Designing a minibinder against a Shewanella DUF3015 protein

A phenylalanine juts from a helix of the target, a DUF3015 domain-containing protein from Shewanella, with tyrosines and a histidine nearby. A 70-residue minibinder lies across this patch. All structures and outcomes here are computer predictions, and no binding has been measured.

Target sequence: MKHKLWLFGLFSLLIMGKLSAAPQELECVNYFSKLEKPTAQSQFETYTKVGECLKYLPTNRVLLKNIINTYKLIFQVNPSHYHLESFMPFYIENQLIVDEAVRDVVLDEAERQEFFLRLTTAKREFIEGNG

Starting binder: SKRLAYRLDVILKLAGEFIIQSIEEQIAAGKSPEEIAEAAMKLPRMAVAQMEKVTKEVLAEEARERGENG

Structure prediction before any mutation:
Amino acid sequence: MKHKLWLFGLFSLLIMGKLSAAPQELECVNYFSKLEKPTAQSQFETYTKVGECLKYLPTNRVLLKNIINTYKLIFQVNPSHYHLESFMPFYIENQLIVDEAVRDVVLDEAERQEFFLRLTTAKREFIEGNG
Amino acid sequence: SKRLAYRLDVILKLAGEFIIQSIEEQIAAGKSPEEIAEAAMKLPRMAVAQMEKVTKEVLAEEARERGENG
């Protein structure tokens, strides 16, 4: 029976190690779950972090909504759309999913229409720039 | 390449906007000239790191596209 307890302990450690072996997706979720006032640094970090986190978006709708919420906060203080460039590879292929998330997160109609205008502008520029 | 120029231009536009905003934030917070300069330099460092990453990514993408076609 001591062999079984030792193997159970090793198996438990492997399971805990496996759960901790997906830290980048958890890091993405945690990063975008914070609803803090945008600074110059955090806006640049959002741009780079979205690029790093895109690969998780097809299956993680919580992360998608958190990213949209982060853009909502940025757009309240920044009129530009350049932050969206790193998001465009996902938006172009998943417009319906993203548009639904925007409707779920951005409840004010005027704010939501401005958000869509920035998405549309960023999409056009991305397509033109990437040929 | 055109793709690389576009991608780098976006990074430079973002960095330029945020350097100015960072300086304004530090002035509003009453920071010393030394603190303002130090904070303002964080964004150029981040931009250089991102431009290096993007340059490698775009050149690799273009090389694969040439290899796939050739």
């Amino acid at each position: 029976m001591k062999h079984k307890l030792w193997l159970f302990g090793l198996f438990s450690l492997l399971i805990m190690g496996k759960l901790s072996a997906a830290p980048q997706e958890l890091e993405c979720v945690n990063y975008f779950s914070k609803l803090e006032k945008p600074t110059a640094q955090s806006q640049f970090e959002t741009y780079t972090k979205v690029g790093e986190c895109l690969k998780y978006l097809p299956t993680n709708r919580v992360l998608l909504k958190n990213i949209i919420n982060t853009y909502k906060l940025i757009f309240q203080v920044n009129p530009s759309h350049y932050h969206l460039e790193s998001f465009m590879p996902f938006y172009i292929e998943n417009q319906l999913i993203v548009d639904e998330a925007v409707r779920d997160v951005v409840l004010d109609e005027a704010e939501r229409q401005e958000f869509f205008l920035r998405l549309t502008t960023a999409k056009r520029e991305f397509i033109e720039g990437n040929g | 390449s055109k793709r690389l120029a576009y991608r780098l231009d976006v990074i430079l536009k973002l960095a330029g906007e945020f350097i100015i905003q960072s300086i304004e934030e530090q002035i509003a917070a009453g920071k010393s000239p030394e603190e303002i300069a130090e904070a303002a330099m964080k964004l150029p460092r981040m931009a250089v790191a991102q431009m290096e990453k993007v340059t490698k990514e775009v050149l690799a993408e273009e090389a694969r596209e040439r290899g796939e076609n050739g």

The binder's first helix runs along the site, while its second helps cover that phenylalanine, target F44. Every mutation is in the binder. Each mutant is compared with the parent sequence, meaning the best design so far, and is carried forward only if it ranks better.

1. How does Y6G, in the first helix, compare with the parent sequence? Result: It ranks worse. The tyrosine lies against target E85, E125, F126, G129 and N130, whereas glycine makes no lasting contact. Losing this broad surface probably explains the drop, and glycine may also loosen the helix.

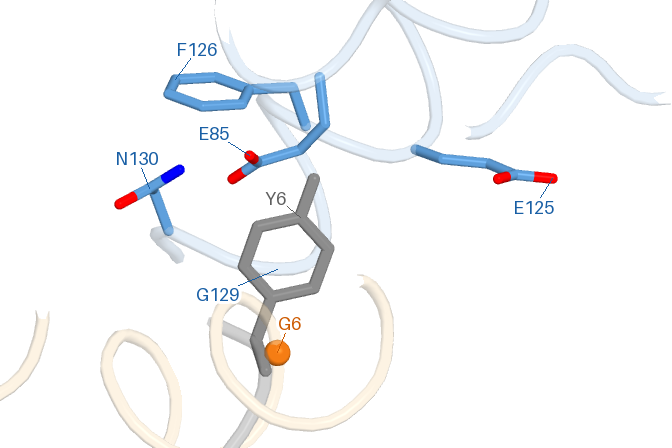
Y6G beside target E85, E125, F126, G129 and N130, with the old side chain in gray, the new in orange and target residues in blue. Here and below, any dashes link polar atoms that lie close in one sampled model; the text goes by what most predictions agree on, which may be fewer bonds.

2. What happens with E25G, at the far end of the same helix? Result: The mutant ranks worse. The glutamate rests on target T39 and hydrogen-bonds to the backbone of target A40. Glycine does neither, which likely leaves this edge of the interface less well secured.

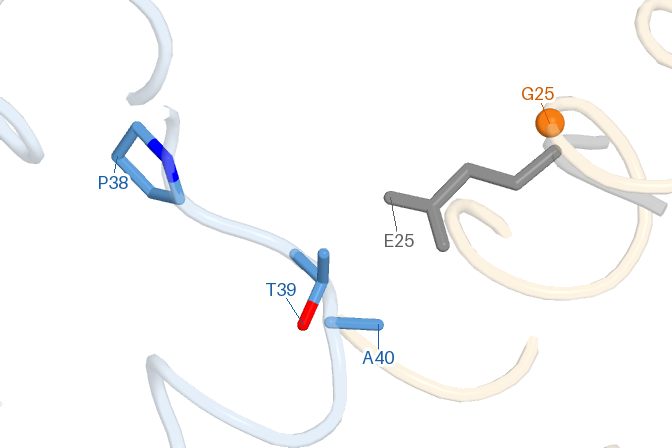
E25G with target P38, T39 and A40.

3. Does S22A, in the first helix, change the ranking? Result: It stays about level. Serine and alanine both just graze target A40, so the hydroxyl seems to contribute little.

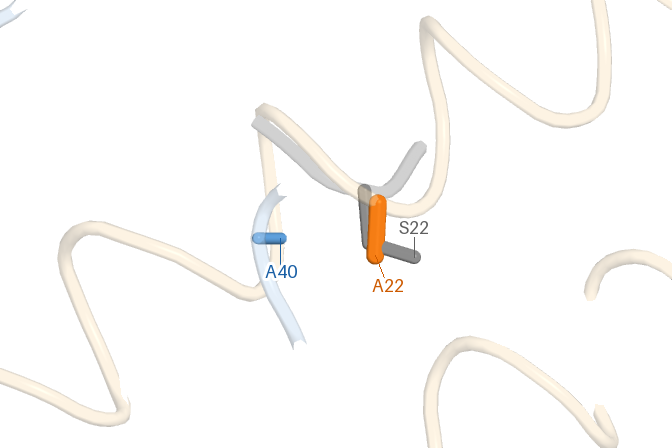
S22A with target A40.

4. How does Q50K, in the second helix, fare? Result: It ranks better and becomes the parent sequence. Glutamine touches target F44, Y47 and T48; lysine stays against Y47 and hydrogen-bonds to T48. Contacts shift elsewhere too: binder A15 meets target F44, and binder A39 and K42 engage target Q41, while binder V10, F18 and M46 each give up a contact. The gain may reflect this resettling, and it need not come from the positive charge.

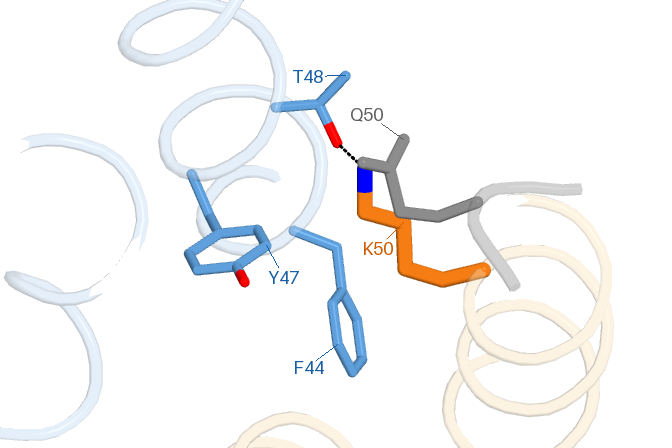
Q50K with target F44, Y47 and T48.

5. What does E17D do in the first helix? Result: The mutant ranks far worse. Glutamate hydrogen-bonds to N78 and S80 in a target loop. Aspartate keeps the S80 bond but only leans on N78, and binder I11 loses target F44 while binder A39 and K42 lose target Q41. Perhaps the shorter side chain holds its charge in an awkward spot; the missing bond alone is a thin explanation for so large a drop.

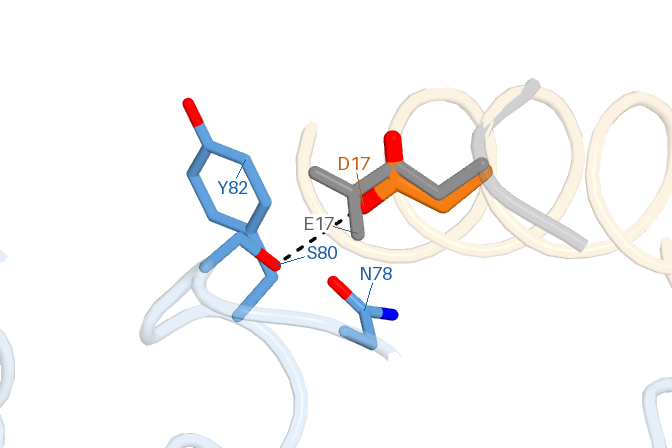
E17D with target N78, S80 and Y82.

6. Where does K13V, a turn earlier in that helix, rank? Result: It ranks worse. Both side chains touch target Y82, but binder I11 loses target Y47, and binder A39 and K42 again part from target Q41. Valine is short, branched near the backbone and less suited to helices, so it may disturb how the binder sits.

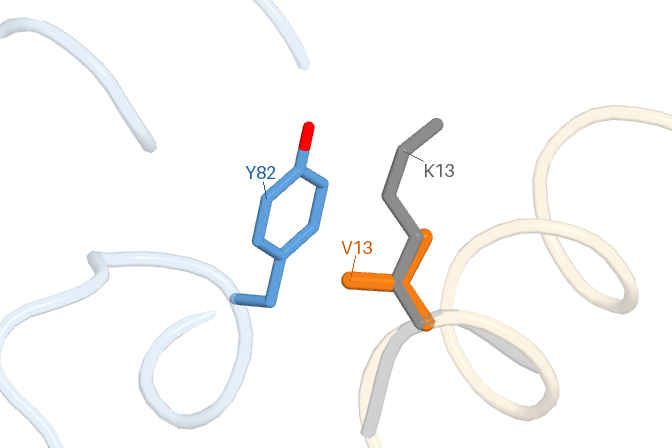
K13V with target Y82.

7. What is the effect of V10A, in the first helix? Result: The design ranks far worse. Valine sits against target E85, and with alanine the complex can no longer be modelled with confidence. There are no reliable new contacts to compare, but valine may fill a space that a methyl group cannot.

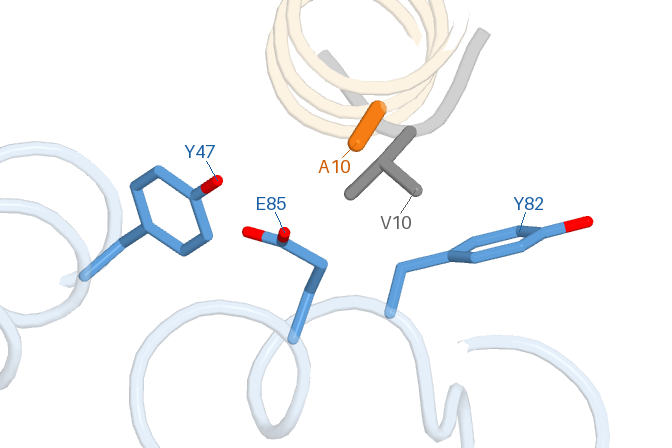
V10A with target Y47, Y82 and E85.

8. How does F18L, in the first helix, compare? Result: This mutant ranks better, so the parent sequence now carries Q50K/F18L. Phenylalanine contacts target Q43, F44 and H83; leucine keeps Q43 and F44 and trades H83 for A40. Binder M46 gains target Q41 and E45, and binder K50 reaches target F44, though the contacts gained by binder A15, A39 and K42 in mutant 4 disappear. The smaller, still hydrophobic side chain plausibly lets both helices settle around F44.

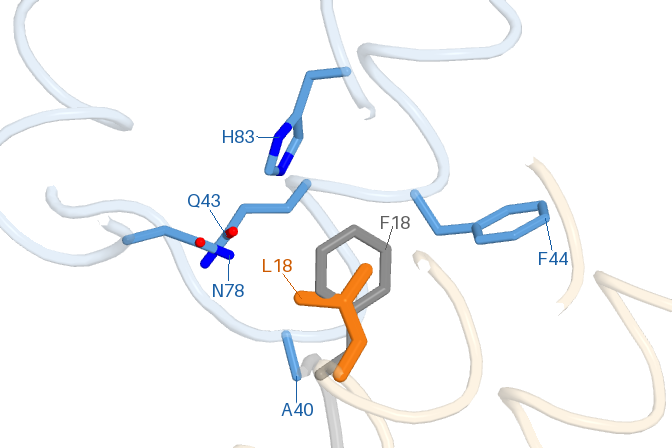
F18L with target A40, Q43, F44, N78 and H83.

9. What follows from Y6L? Result: A worse rank than the parent sequence. Of the tyrosine's partners, leucine retains only target G129, losing E85, E125, F126 and N130. Taken with Y6G, this suggests that the position needs the reach and flat face of a ring, beyond simple hydrophobicity.

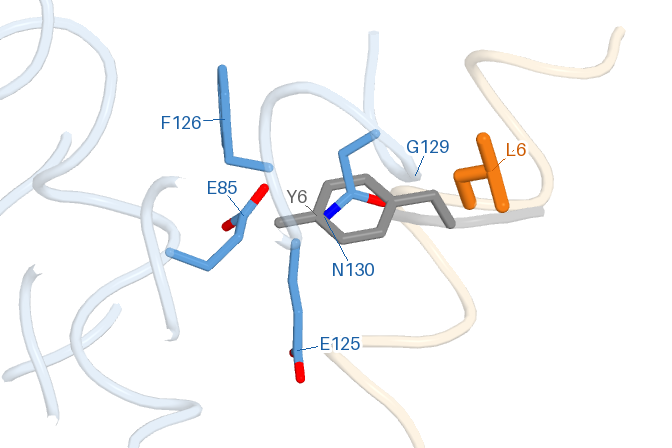
Y6L with target E85, E125, F126, G129 and N130.

10. How does V10W fare? Result: It ranks far worse. Valine now touches target Y82 and E85, and tryptophan adds H81 and A122. However, binder Y6 loses target E85, and binder K2 loses its hydrogen bond to the backbone of target E128. The bulky ring may pry this end of the helix away. With V10A, it points to a narrow size preference.

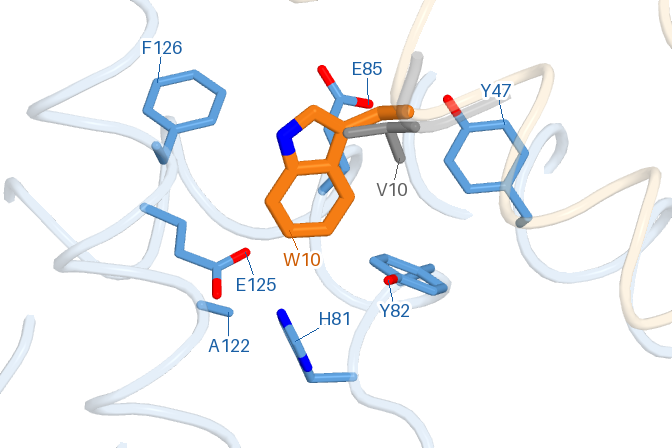
V10W with target Y47, H81, Y82, E85, A122, E125 and F126.

11. What does the charge reversal K50E do? Result: The rank is essentially unchanged, and lysine stays. Glutamate keeps lysine's contacts with target F44 and Y47 and adds a hydrogen bond to T48. The sign of the charge seems unimportant, although the contacts do not explain why glutamine, similar in shape, fared less well earlier.

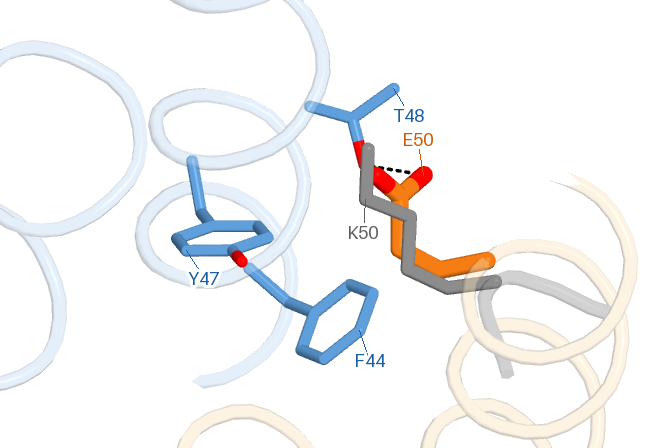
K50E with target F44, Y47 and T48.

12. Does R7Q, in the first helix, move the ranking? Result: Not appreciably. Arginine's salt bridge with target E85 gives way to a hydrogen bond with target N130, and binder M46 loses target E45. Either the salt bridge adds little or the new bond compensates.

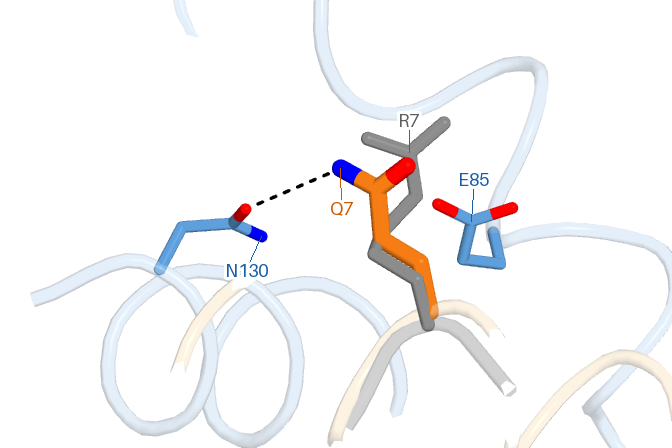
R7Q with target E85 and N130.

13. Where does E17N land? Result: It ranks about the same. Asparagine keeps the hydrogen bond to target N78 but loses the bond to S80 and the contact with Y82. Since it is aspartate's size but neutral, shortness alone probably does not explain E17D, though that mutant had a different parent sequence.

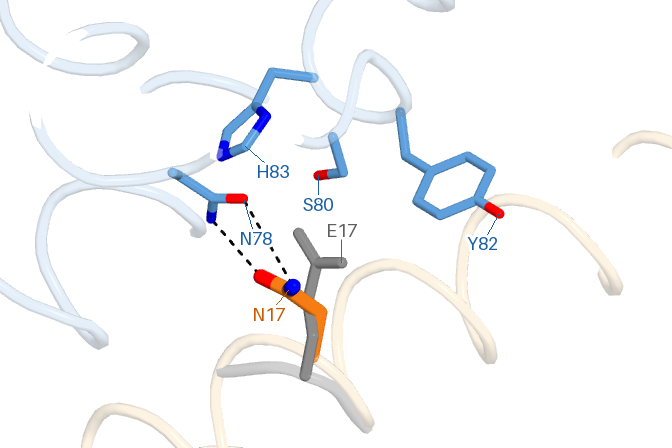
E17N with target N78, S80, Y82 and H83.

14. What comes of A15Q, in the first helix? Result: There is no real change in rank. Alanine only brushes target F44, while glutamine rests against it and binder M46 loses target E45. The position appears to have room for a longer side chain without profiting from it.

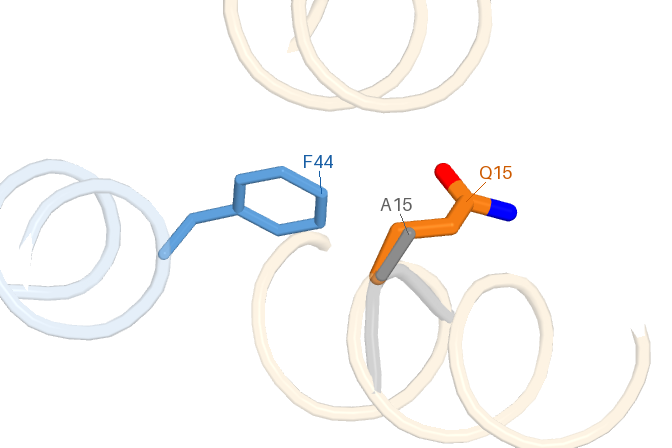
A15Q with target F44.

15. How does L14D, midway along the first helix, compare? Result: The mutant ranks far worse. Leucine nestles among target F44, Y47, Y82 and H83. Aspartate loses F44, and binder E17 loses its hydrogen bonds to target N78 and S80. New bonds from binder Q21 to the backbone of target V77 and from binder K50 to target T48 do not make up for this. Burying a charge among aromatic rings is the likely cost.

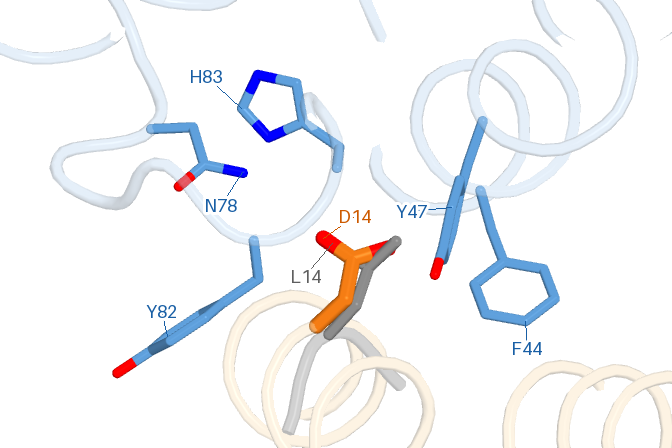
L14D with target F44, Y47, N78, Y82 and H83.

16. What happens with L18H? Result: It ranks far worse. Histidine keeps leucine's contacts with target A40, Q43 and F44 and adds a hydrogen bond to H83. Binder V10 gains target Y47, while binder K50 loses target F44. The contacts alone hardly explain the fall, but a polar ring may pay heavily for shedding water in a spot that suits leucine and accepts phenylalanine.

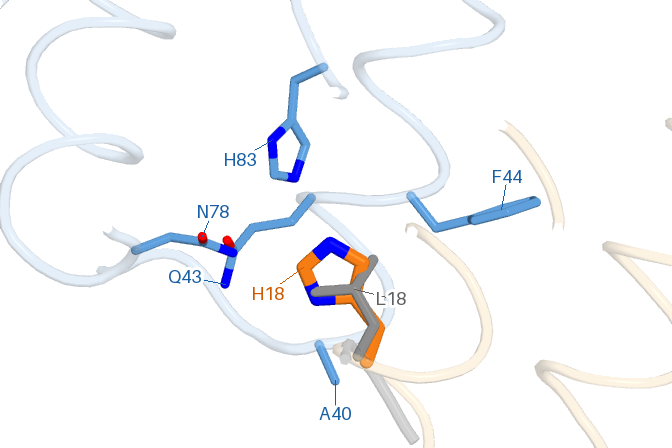
L18H with target A40, Q43, F44, N78 and H83.

17. How does E17M fare? Result: It holds level with the parent sequence. Methionine lies against target N78 and S80 without glutamate's hydrogen bonds, and it loses Y82. Those bonds therefore look dispensable, and of the replacements tried here only the short, charged one is penalized.

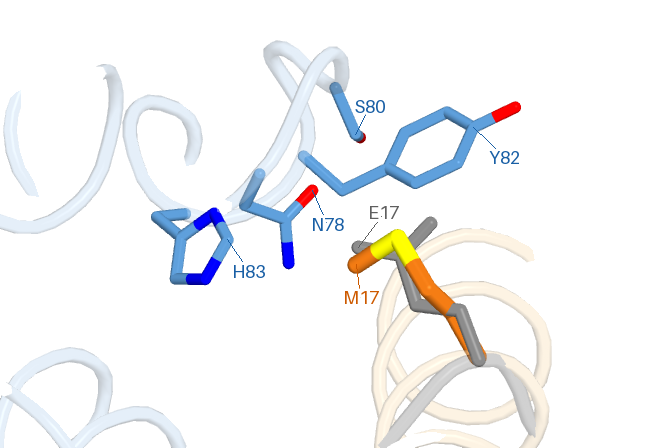
E17M with target N78, S80, Y82 and H83.

18. What is the effect of K53Y, in the second helix? Result: The two rank about equally. Lysine forms a salt bridge with target E52 in the starting design but scarcely reaches it in the parent sequence. Tyrosine finds no stable partner, so little seems to be lost or gained.

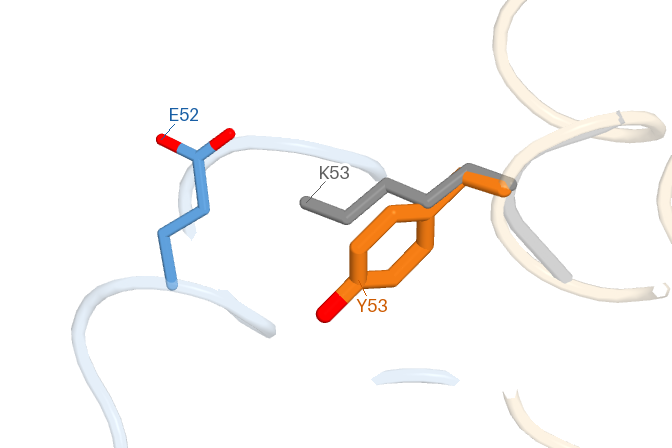
K53Y with target E52.

19. Where does R3F, near the binder's N-terminus, rank? Result: About where the parent sequence does. Phenylalanine keeps arginine's contact with target N130 and adds F126, while binder Y6 loses N130. The changes may simply offset each other.

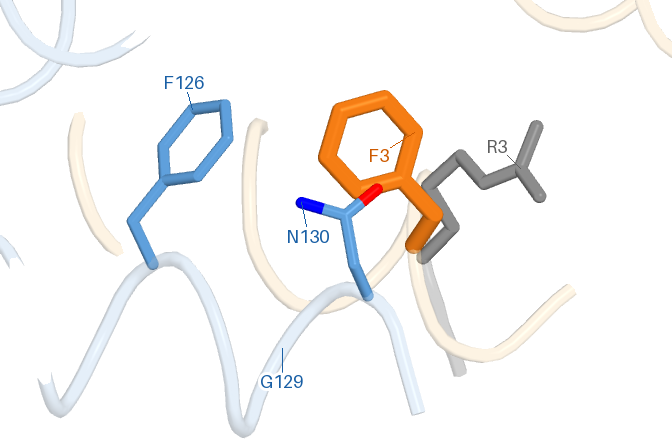
R3F with target F126, G129 and N130.

The best design is Q50K/F18L, which ranks far better than the start and has a confidently predicted interface.

Final binder: SKRLAYRLDVILKLAGELIIQSIEEQIAAGKSPEEIAEAAMKLPRMAVAKMEKVTKEVLAEEARERGENG

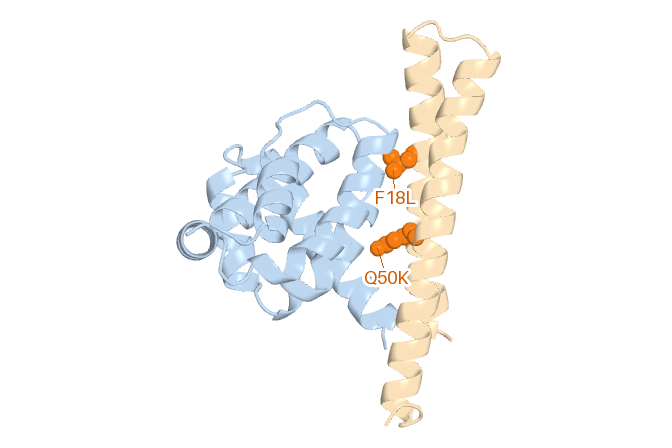
The final complex, with the target in pale blue, the binder in pale orange and the side chains that differ from the start as orange spheres.

What does this target want from a binder? The predictions favor hydrophobic side chains of the right size along the first helix. Binder L14 fills the space among target F44, Y47, Y82 and H83, and leucine is preferred to phenylalanine at binder position 18, beside target F44. Position 10 favors valine over both a smaller and a much larger residue. Binder I11, L43, M46 and A47 also surround target F44, but are untested.

Toward the edges, the predictions favor tyrosine at binder position 6, against target E125 and F126, lysine over valine at 13, and glutamate over glycine at 25, where it bonds to the backbone of target A40. Position 50 takes lysine or glutamate against target Y47, and position 17 takes glutamate, asparagine or methionine. Positions 3, 7, 15, 22 and 53 tolerate the substitutions tried.

The predictions argue most strongly against aspartate at binder positions 14 and 17, histidine at 18, and alanine or tryptophan at 10. Extra contacts or hydrogen bonds do not appear to make up for a side chain of unsuitable size or polarity.